# Nanobody design against a MarR family regulator

The target is a DNA-binding transcriptional regulator of the MarR family, from Microbacteriaceae. The site is a mostly helical surface bordered by a loop, and the binder is a 112-residue nanobody (VHH).

Target sequence: MSELEQSELKAVLADLVQTNHRLTRVAAQATGNTDSPAMWRTLSALNGAHPMRLGDLAALSRVAQPTMTKLVSGLVESGQLERIPDPADARASLIGITASGVNNLLRWRSELASALVPLFADLSQAEIATLSGAVQIIRDHIDP

Starting binder sequence: EVQLVESGGGLVQAGGSLRLSCVASGIISGLDGMAWYRQPPGNERDWVATIFGGRLAYADSVKGRFTVSRDNAKNTLYLQMNSLEPEDTATYYCWDALRDIWGQGTLVTVSS

Modelled complex:
């Protein structure tokens, strides 16, 4: 790959990262859902991981630890998360996602996508195919 | 243009097994963000199982008896149902959550 091609790729990837962040925010606002973005980041992080300590979850989710304490308590009360005794330390707990939490995260992803559809209602089939191709390229390079 | 078609339902005696299939057309990014639901006669649809983000989740009533799997080459999602009970009698639907589409359903009847 030439130096010019690498420079162009870097610019596209930087723009892609920024655009994805904005798209997620716009979609969340459009749903009218009052739950915080931090809540959905927390569920997403646990969906792809083993149960972990609250401090590790806060770091992974980019959430301040006092905020994470409140989020976890609420999500445990609603049955979306669970506290699991840490086998290495009886005074500590691990946080894991429940089956209800996984299903709620999936429903949220569906609502997010539905809220975006009106913003893209004028896309042609060719444009939809382009978006689908971009998603597939990214998935193939970042997922095992 | 995306369609989901369930099959594999039928009449089975309690303790028996069935494997349901959900063939998905037009799905490009693999079989993820999908779920199985069931609707017992005269009741609402109940969640059964979900495959999402590399995780499988099951309702308590089916955990240990039902297993979700997929074959991306055939665009098919499976529900293996073992140790069936009369309470499992329902029409079973697959759901693609991102597209919010449902199959037509396949009836499972479990006799005592």
């Amino acid at each position: 790959m030439s130096e010019l091609e690498q420079s162009e790729l870097k610019a596209v990837l930087a723009d892609l990262v920024q655009t994805n962040h904005r798209l997620t925010r716009v979609a969340a606002q459009a749903t009218g859902n009052t739950d915080s973005p931090a809540m959905w980041r927390t569920l997403s992080a646990l969906n792809g991981a083993h149960p972990m300590r609250l401090g590790d979850l806060a770091a992974l989710s980019r959430v301040a630890q006092p905020t994470m304490t409140k989020l976890v308590s609420g999500l445990v009360e609603s049955g979306q998360l669970e506290r699991i005794p840490d086998p290495a330390d009886a005074r500590a707990s691990l946080i894991g996602i429940t089956a209800s939490g996984v299903n709620n995260l999936l429903r949220w992803r569906s609502e997010l996508a539905s809220a975006l559809v009106p913003l893209f209602a004028d896309l042609s089939q060719a444009e939809i195919a382009t978006l689908s191709g971009a998603v597939q390229i990214i998935r193939d390079h970042i997922d095992p | 243009e995306v369609q989901l078609v369930e099959s594999g339902g039928g009449l089975v005696q309690a303790g028996g097994s069935l494997r349901l299939s959900c063939v998905a057309s037009g799905i490009i990014s693999g079989l993820d963000g999908m779920a199985w639901y069931r609707q017992p006669p005269g009741n609402e649809r109940d969640w059964v199982a979900t495959i999402f983000g590399g995780r499988l989740a099951y309702a308590d009533s089916v955990k240990g008896r039902f297993t979700v799997s997929r074959d991306n080459a055939k665009n098919t999602l499976y529900l293996q149902m073992n140790s069936l009970e009369p309470e499992d009698t329902a029409t079973y639907y697959c759901w693609d959550a991102l597209r919010d589409i449902w199959g037509q359903g396949t009836l499972v009847t479990v006799s005592s």

Residues are numbered sequentially along each chain, without an antibody numbering scheme, and every substitution is in the binder. All structures and effects on binding are computed, and none has been tested by experiment.

In the starting model, the binder's CDR2 and CDR3 loops and its framework residue Trp47 meet the target helix running from Ala99 to Ser110. CDR2 also reaches the target loop around Asn47. Each design is made from the current lead, the best sequence so far, which at first is the starting binder.

## 1. Valine in place of Phe52

With valine in place of Phe52 in CDR2, binding is predicted to weaken, and the current lead stands. Phe52 rests against target Val102, Leu105, Leu106 and Arg109 and makes a backbone hydrogen bond to target Asn47. The variant cannot be placed reliably on the target. Valine is also hydrophobic, but may be too short to cover this patch.

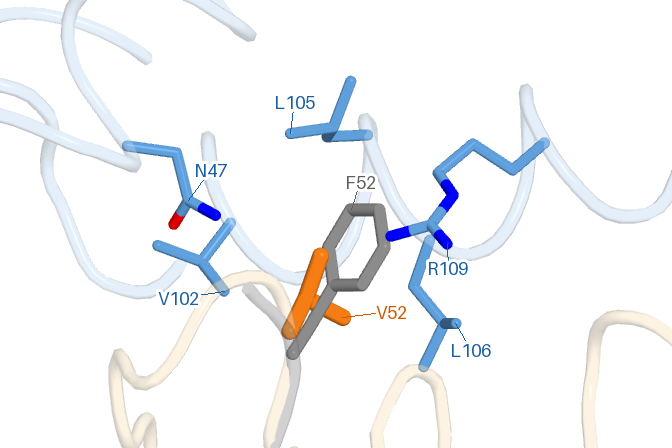
Valine (orange) in place of Phe52 (gray), with target Asn47, Val102, Leu105, Leu106 and Arg109 in blue. Only one of the repeated predictions is pictured each time, with dashes for its possible hydrogen bonds; the discussion ignores those that don't recur across predictions.

## 2. Serine in place of Ala57

The design with serine in place of Ala57 in CDR2 performs worse than the current lead in the prediction and is dropped. The alanine methyl group sits against target Ala99 and Val102, whereas the variant has no dependable binding geometry. A hydroxyl probably fits poorly between these nonpolar neighbors.

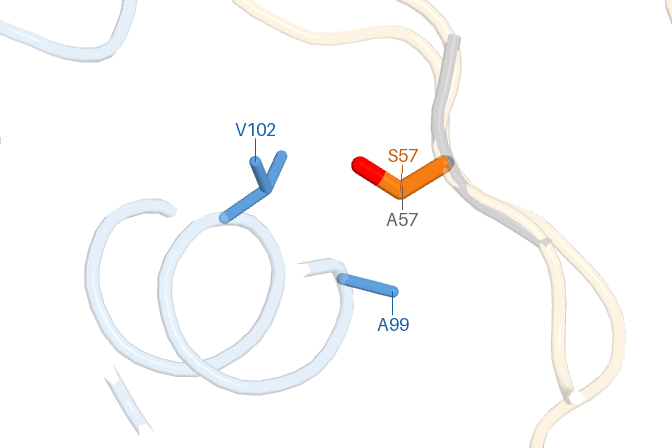
Serine in place of Ala57, overlaid on the earlier design's pose, with target Ala99 and Val102.

## 3. Arginine in place of Ala97

For arginine in place of Ala97 in CDR3, the prediction is much looser binding, so alanine stays. Ala97 touches target Leu106 and makes a backbone hydrogen bond to target Ser110. The variant's position on the target is uncertain. A long, charged side chain may have no room so close to the helix.

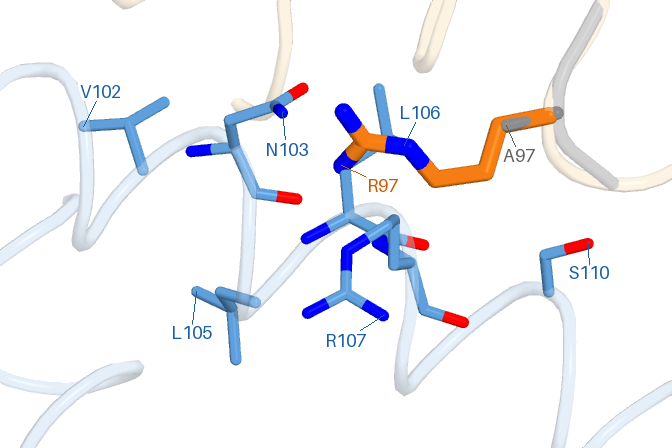
Arginine in place of Ala97, overlaid on the earlier design's pose, with target residues including Asn103, Leu106, Arg107 and Ser110.

## 4. Lysine in place of Arg55, serine in place of Ala97

After two substitutions, lysine in place of Arg55 in CDR2 and serine in place of Ala97 in CDR3, the binder is expected to hold less tightly. Neither is kept. Arg55 donates hydrogen bonds to the backbone of target Leu46, Asn47 and Ala49 and lies against target Ile97 and Val102. Lysine keeps the charge with fewer donor groups, while serine adds polarity beside target Leu106. No convincing complex emerges, and either change could be responsible.

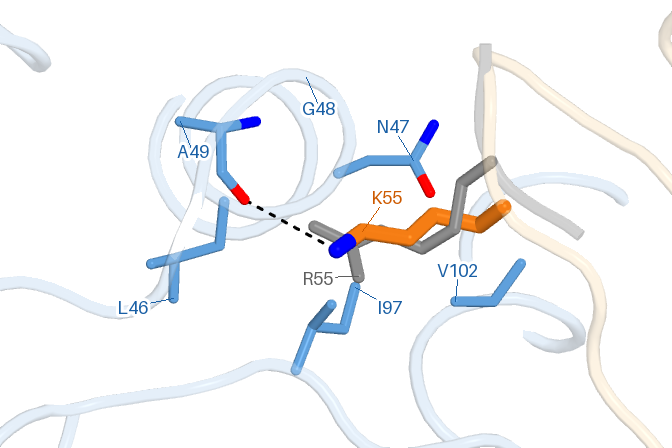
Lysine in place of Arg55, with target Leu46 to Ala49, Ile97 and Val102.

## 5. Phenylalanine in place of Gly53

With phenylalanine in place of Gly53 in CDR2, modeled binding weakens, and glycine stays. Gly53 only grazes target Asn47, and the variant is too uncertainly placed to assign contacts. The ring may crowd the interface, or the loop may need glycine's backbone freedom.

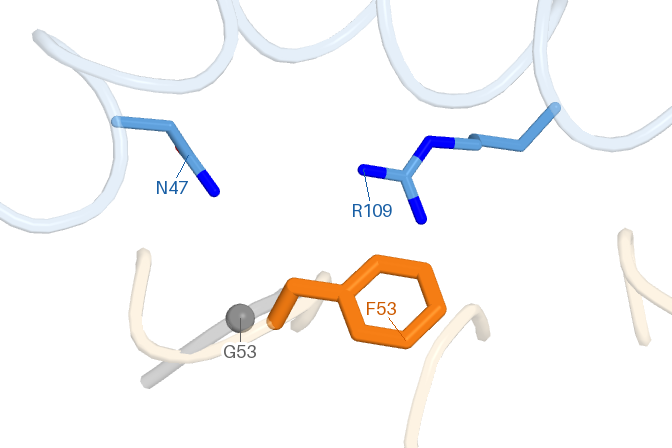
Phenylalanine in place of Gly53, overlaid on the earlier design's pose, with target Asn47 and Arg109.

## 6. Glycine in place of Arg55, tyrosine in place of Leu98

The design with glycine in place of Arg55 in CDR2 and tyrosine in place of Leu98 in CDR3 is predicted to perform far better than the current lead, and replaces it.

Gly55 gives up arginine's hydrogen bonds and only brushes target Asn47 and Gly48. Where Leu98 meets just target Arg109, Tyr98 spreads over target Leu106, Arg109 and Ser110. The broad ring may cover the helix better, and glycine may relieve strain in CDR2, but this design alone cannot separate their effects.

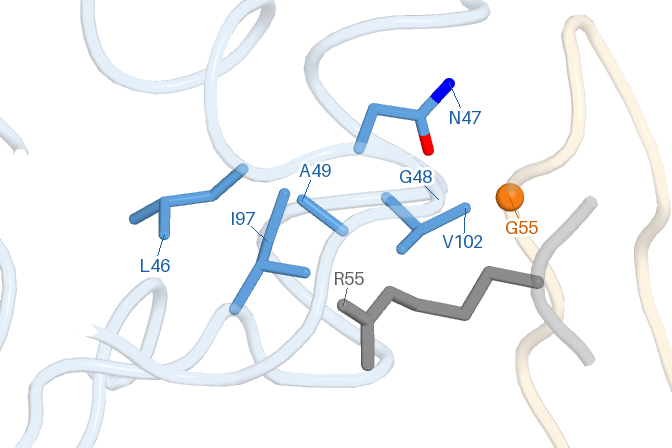
Glycine in place of Arg55, with target Leu46 to Ala49, Ile97 and Val102.

## 7. Asparagine in place of Ile28, valine in place of Gly33

For asparagine in place of Ile28 and valine in place of Gly33, both in CDR1, computed binding is much looser, and the pair is discarded. Ile28 lies against target Ile128 and Ala129 on another helix, while Gly33 makes slight contact with target Leu106. The variant finds no well-defined placement. Lost hydrophobic contact, added bulk or both could explain this.

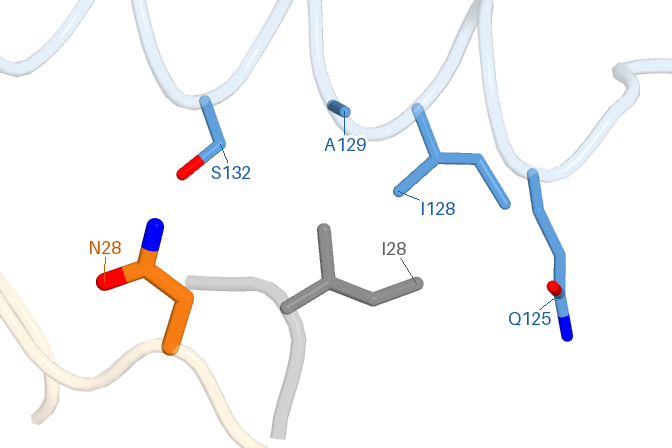
Asparagine in place of Ile28, with target Gln125, Ile128, Ala129 and Ser132.

## 8. Serine in place of Gly54

With serine in place of Gly54 in CDR2, the binder is expected to hold more tightly, and this becomes the current lead. Gly54 skims target Gly48, and Ser54 lightly touches both Asn47 and Gly48 of the target. A small polar group is plausible beside this loop, but such faint contacts do not explain the gain.

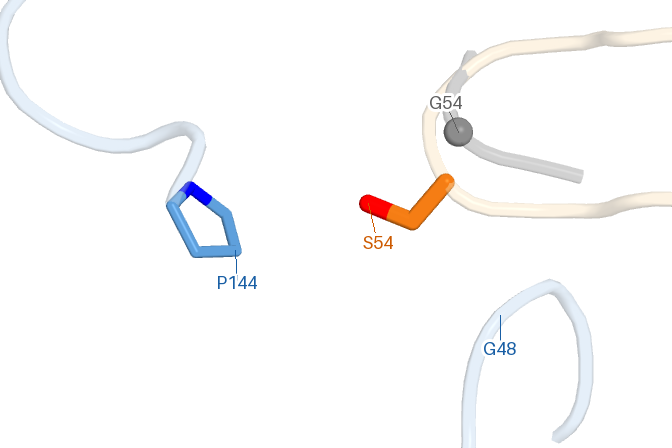
Serine in place of Gly54, with target Gly48 and Pro144.

## 9. Arginine in place of Gly55

When arginine returns in place of Gly55, binding is predicted to weaken sharply, so glycine stays. Arginine regains its hydrogen bonds to the backbone of target Leu46, Asn47 and Ala49, and both it and binder Phe52 pick up contact with target Val102.

These added contacts do not explain the loss, though immobilizing and desolvating arginine may cost more than they return. Because only one residue changes, this design shows that the prediction favors glycine itself, at least alongside binder Ser54 and Tyr98.

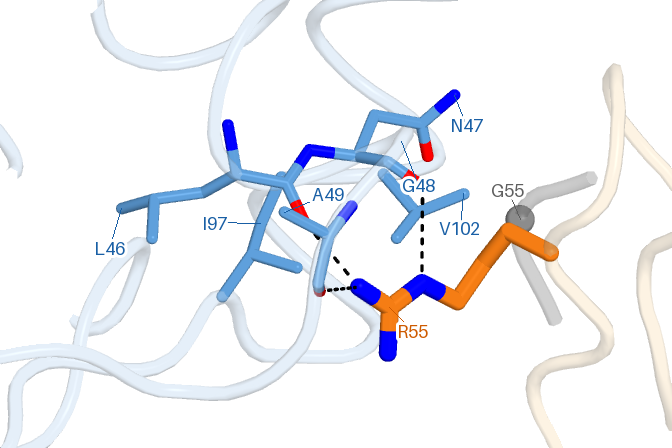
Arginine in place of Gly55, with target Leu46 to Ala49, Ile97 and Val102.

## 10. Leucine in place of Ala97

The design with leucine in place of Ala97 performs far worse than the current lead in the model and is set aside. Both side chains touch target Leu106, so the extra bulk finds no new partner. Together with design 3, this suggests that large residues fit poorly here, whether charged or nonpolar.

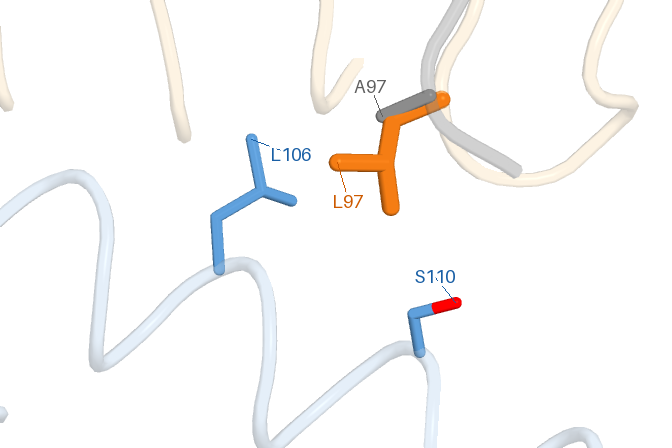
Leucine in place of Ala97, with target Leu106 and Ser110.

## 11. Serine in place of Thr50

For serine in place of Thr50 in CDR2, the prediction is looser binding, and threonine is retained. Both residues hydrogen-bond to target Asn103, so the contacts leave the difference unexplained. Threonine's methyl group may help hold the hydroxyl in position.

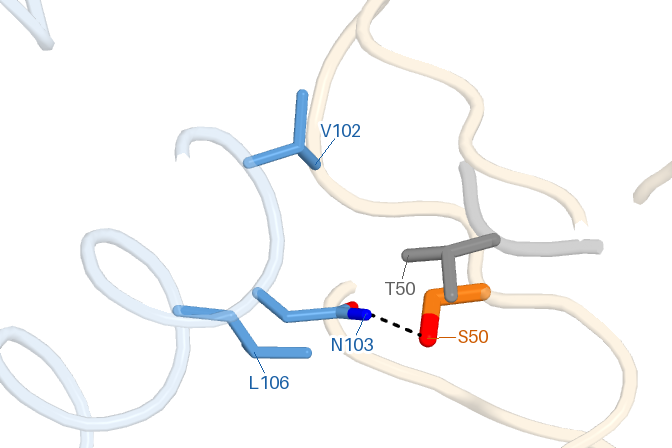
Serine in place of Thr50, with target Val102, Asn103 and Leu106.

## 12. Histidine in place of Tyr58

With histidine in place of Tyr58 in CDR2, the binder is expected to hold about as tightly as the current lead, which stays unchanged. Either ring only just reaches target Ala99, consistent with a peripheral position. Binder Ser54 gains a hydrogen bond to the backbone of target Asn47, without evident benefit.

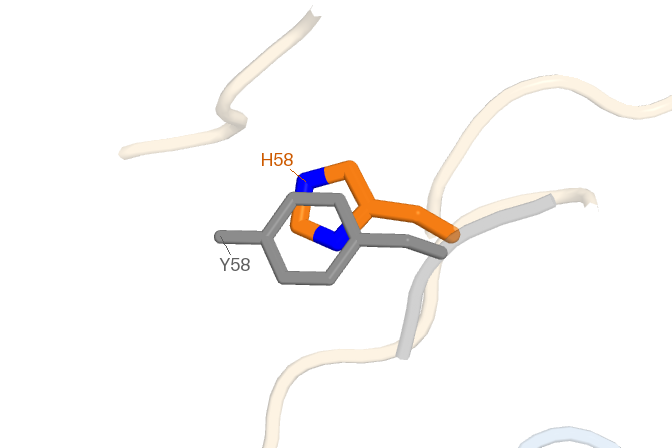
Histidine in place of Tyr58, with no target residue near enough to be drawn.

## 13. Leucine in place of Phe52

With leucine in place of Phe52, binding is predicted to strengthen, and this becomes the current lead. Leu52 keeps the backbone hydrogen bond to target Asn47 and the packing against target Leu105 and Leu106, but loses contact with target Arg109. Leucine may fit the patch more comfortably than a rigid ring while reaching farther than valine, although valine is tried only in the starting binder.

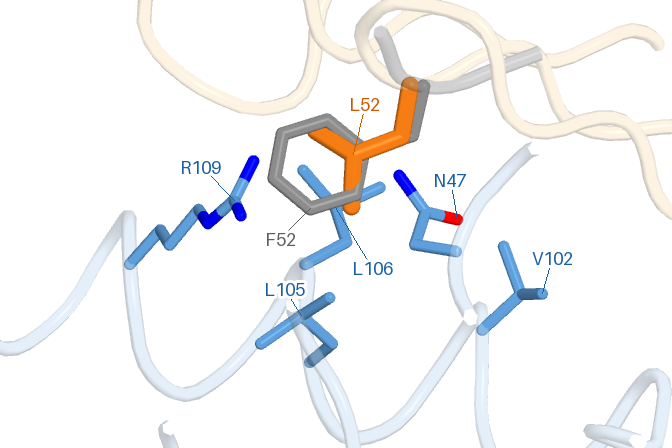
Leucine in place of Phe52, with target Asn47, Val102, Leu105, Leu106 and Arg109.

## 14. Methionine in place of Ala57

The design with methionine in place of Ala57 is computed to perform worse than the current lead and is not kept. Methionine retains alanine's contacts with target Ala99 and Val102 and extends to target Ile97 and Thr98. Since serine also fares worse, this position seems to suit a side chain that is both small and nonpolar.

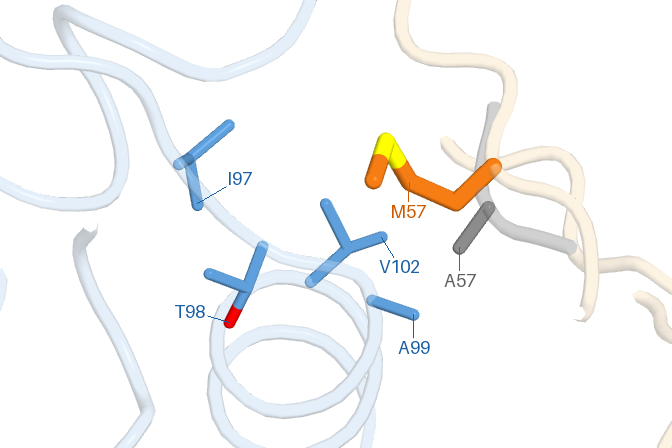
Methionine in place of Ala57, with target Ile97, Thr98, Ala99 and Val102.

## 15. Aspartate in place of Leu52

For aspartate in place of Leu52, predicted binding is much looser, so leucine stays. Asp52 keeps the backbone hydrogen bond to target Asn47 and contact with target Leu106, but no longer meets target Leu105. It forms a salt bridge with target Arg109, and another appears between binder Asp32 and target Arg139. These apparently cannot offset the cost of putting a charge against a hydrophobic patch.

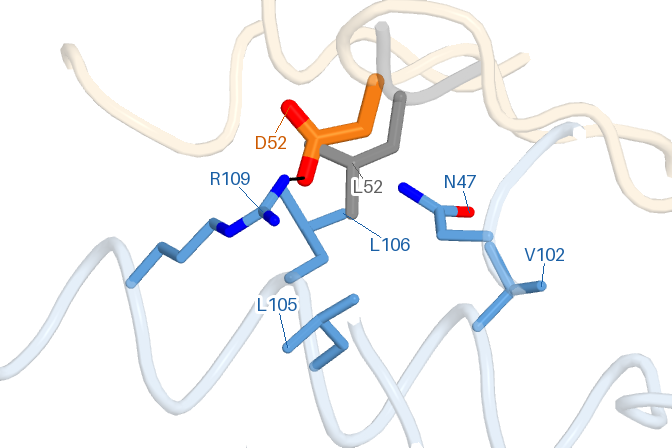
Aspartate in place of Leu52, with target Asn47, Val102, Leu105, Leu106 and Arg109.

## The best design

Design 13 is the best overall, with a confidently modeled interface and far better predicted binding than the starting binder. It carries leucine in place of Phe52, serine in place of Gly54, glycine in place of Arg55 and tyrosine in place of Leu98.

Final binder sequence: EVQLVESGGGLVQAGGSLRLSCVASGIISGLDGMAWYRQPPGNERDWVATILGSGLAYADSVKGRFTVSRDNAKNTLYLQMNSLEPEDTATYYCWDAYRDIWGQGTLVTVSS

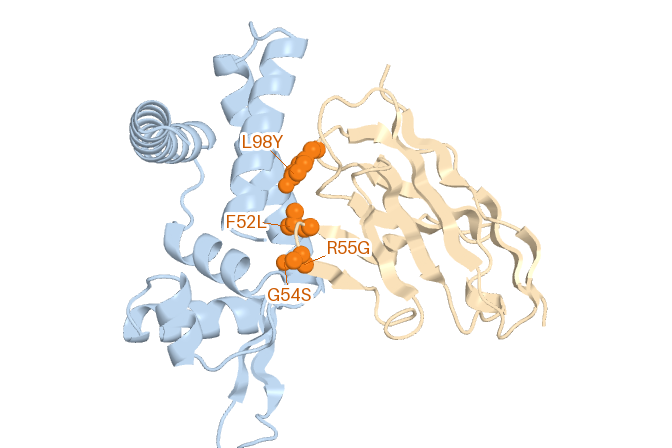
The final complex, with the target in pale blue, the binder in pale orange and the side chains that differ from the start as orange spheres.

## What this target wants from a binder

The predictions favor closely fitted, mostly nonpolar contact along the target helix from Ala99 to Ser110. On the binder, that means leucine at 52 against target Leu105 and Leu106, alanine at 57 and 97, and threonine at 50 to hydrogen-bond with target Asn103. Beside the target loop, they favor small binder residues: Gly53, Ser54 and Gly55.

Binder Trp47 and Tyr98 add aromatic packing on the same helix, and binder Ile28 supplies a hydrophobic side chain against target Gln125, Ile128 and Ala129. None of these three is varied alone, so their individual contributions are uncertain.

The predictions disfavor bulk at binder positions 53, 57 and 97, serine at 50 or 57, valine or aspartate at 52, and arginine at 55. Extra hydrogen bonds, salt bridges or packing partners can accompany weaker predicted binding here, so matching each side chain's size and polarity to its surroundings appears to be the better guide.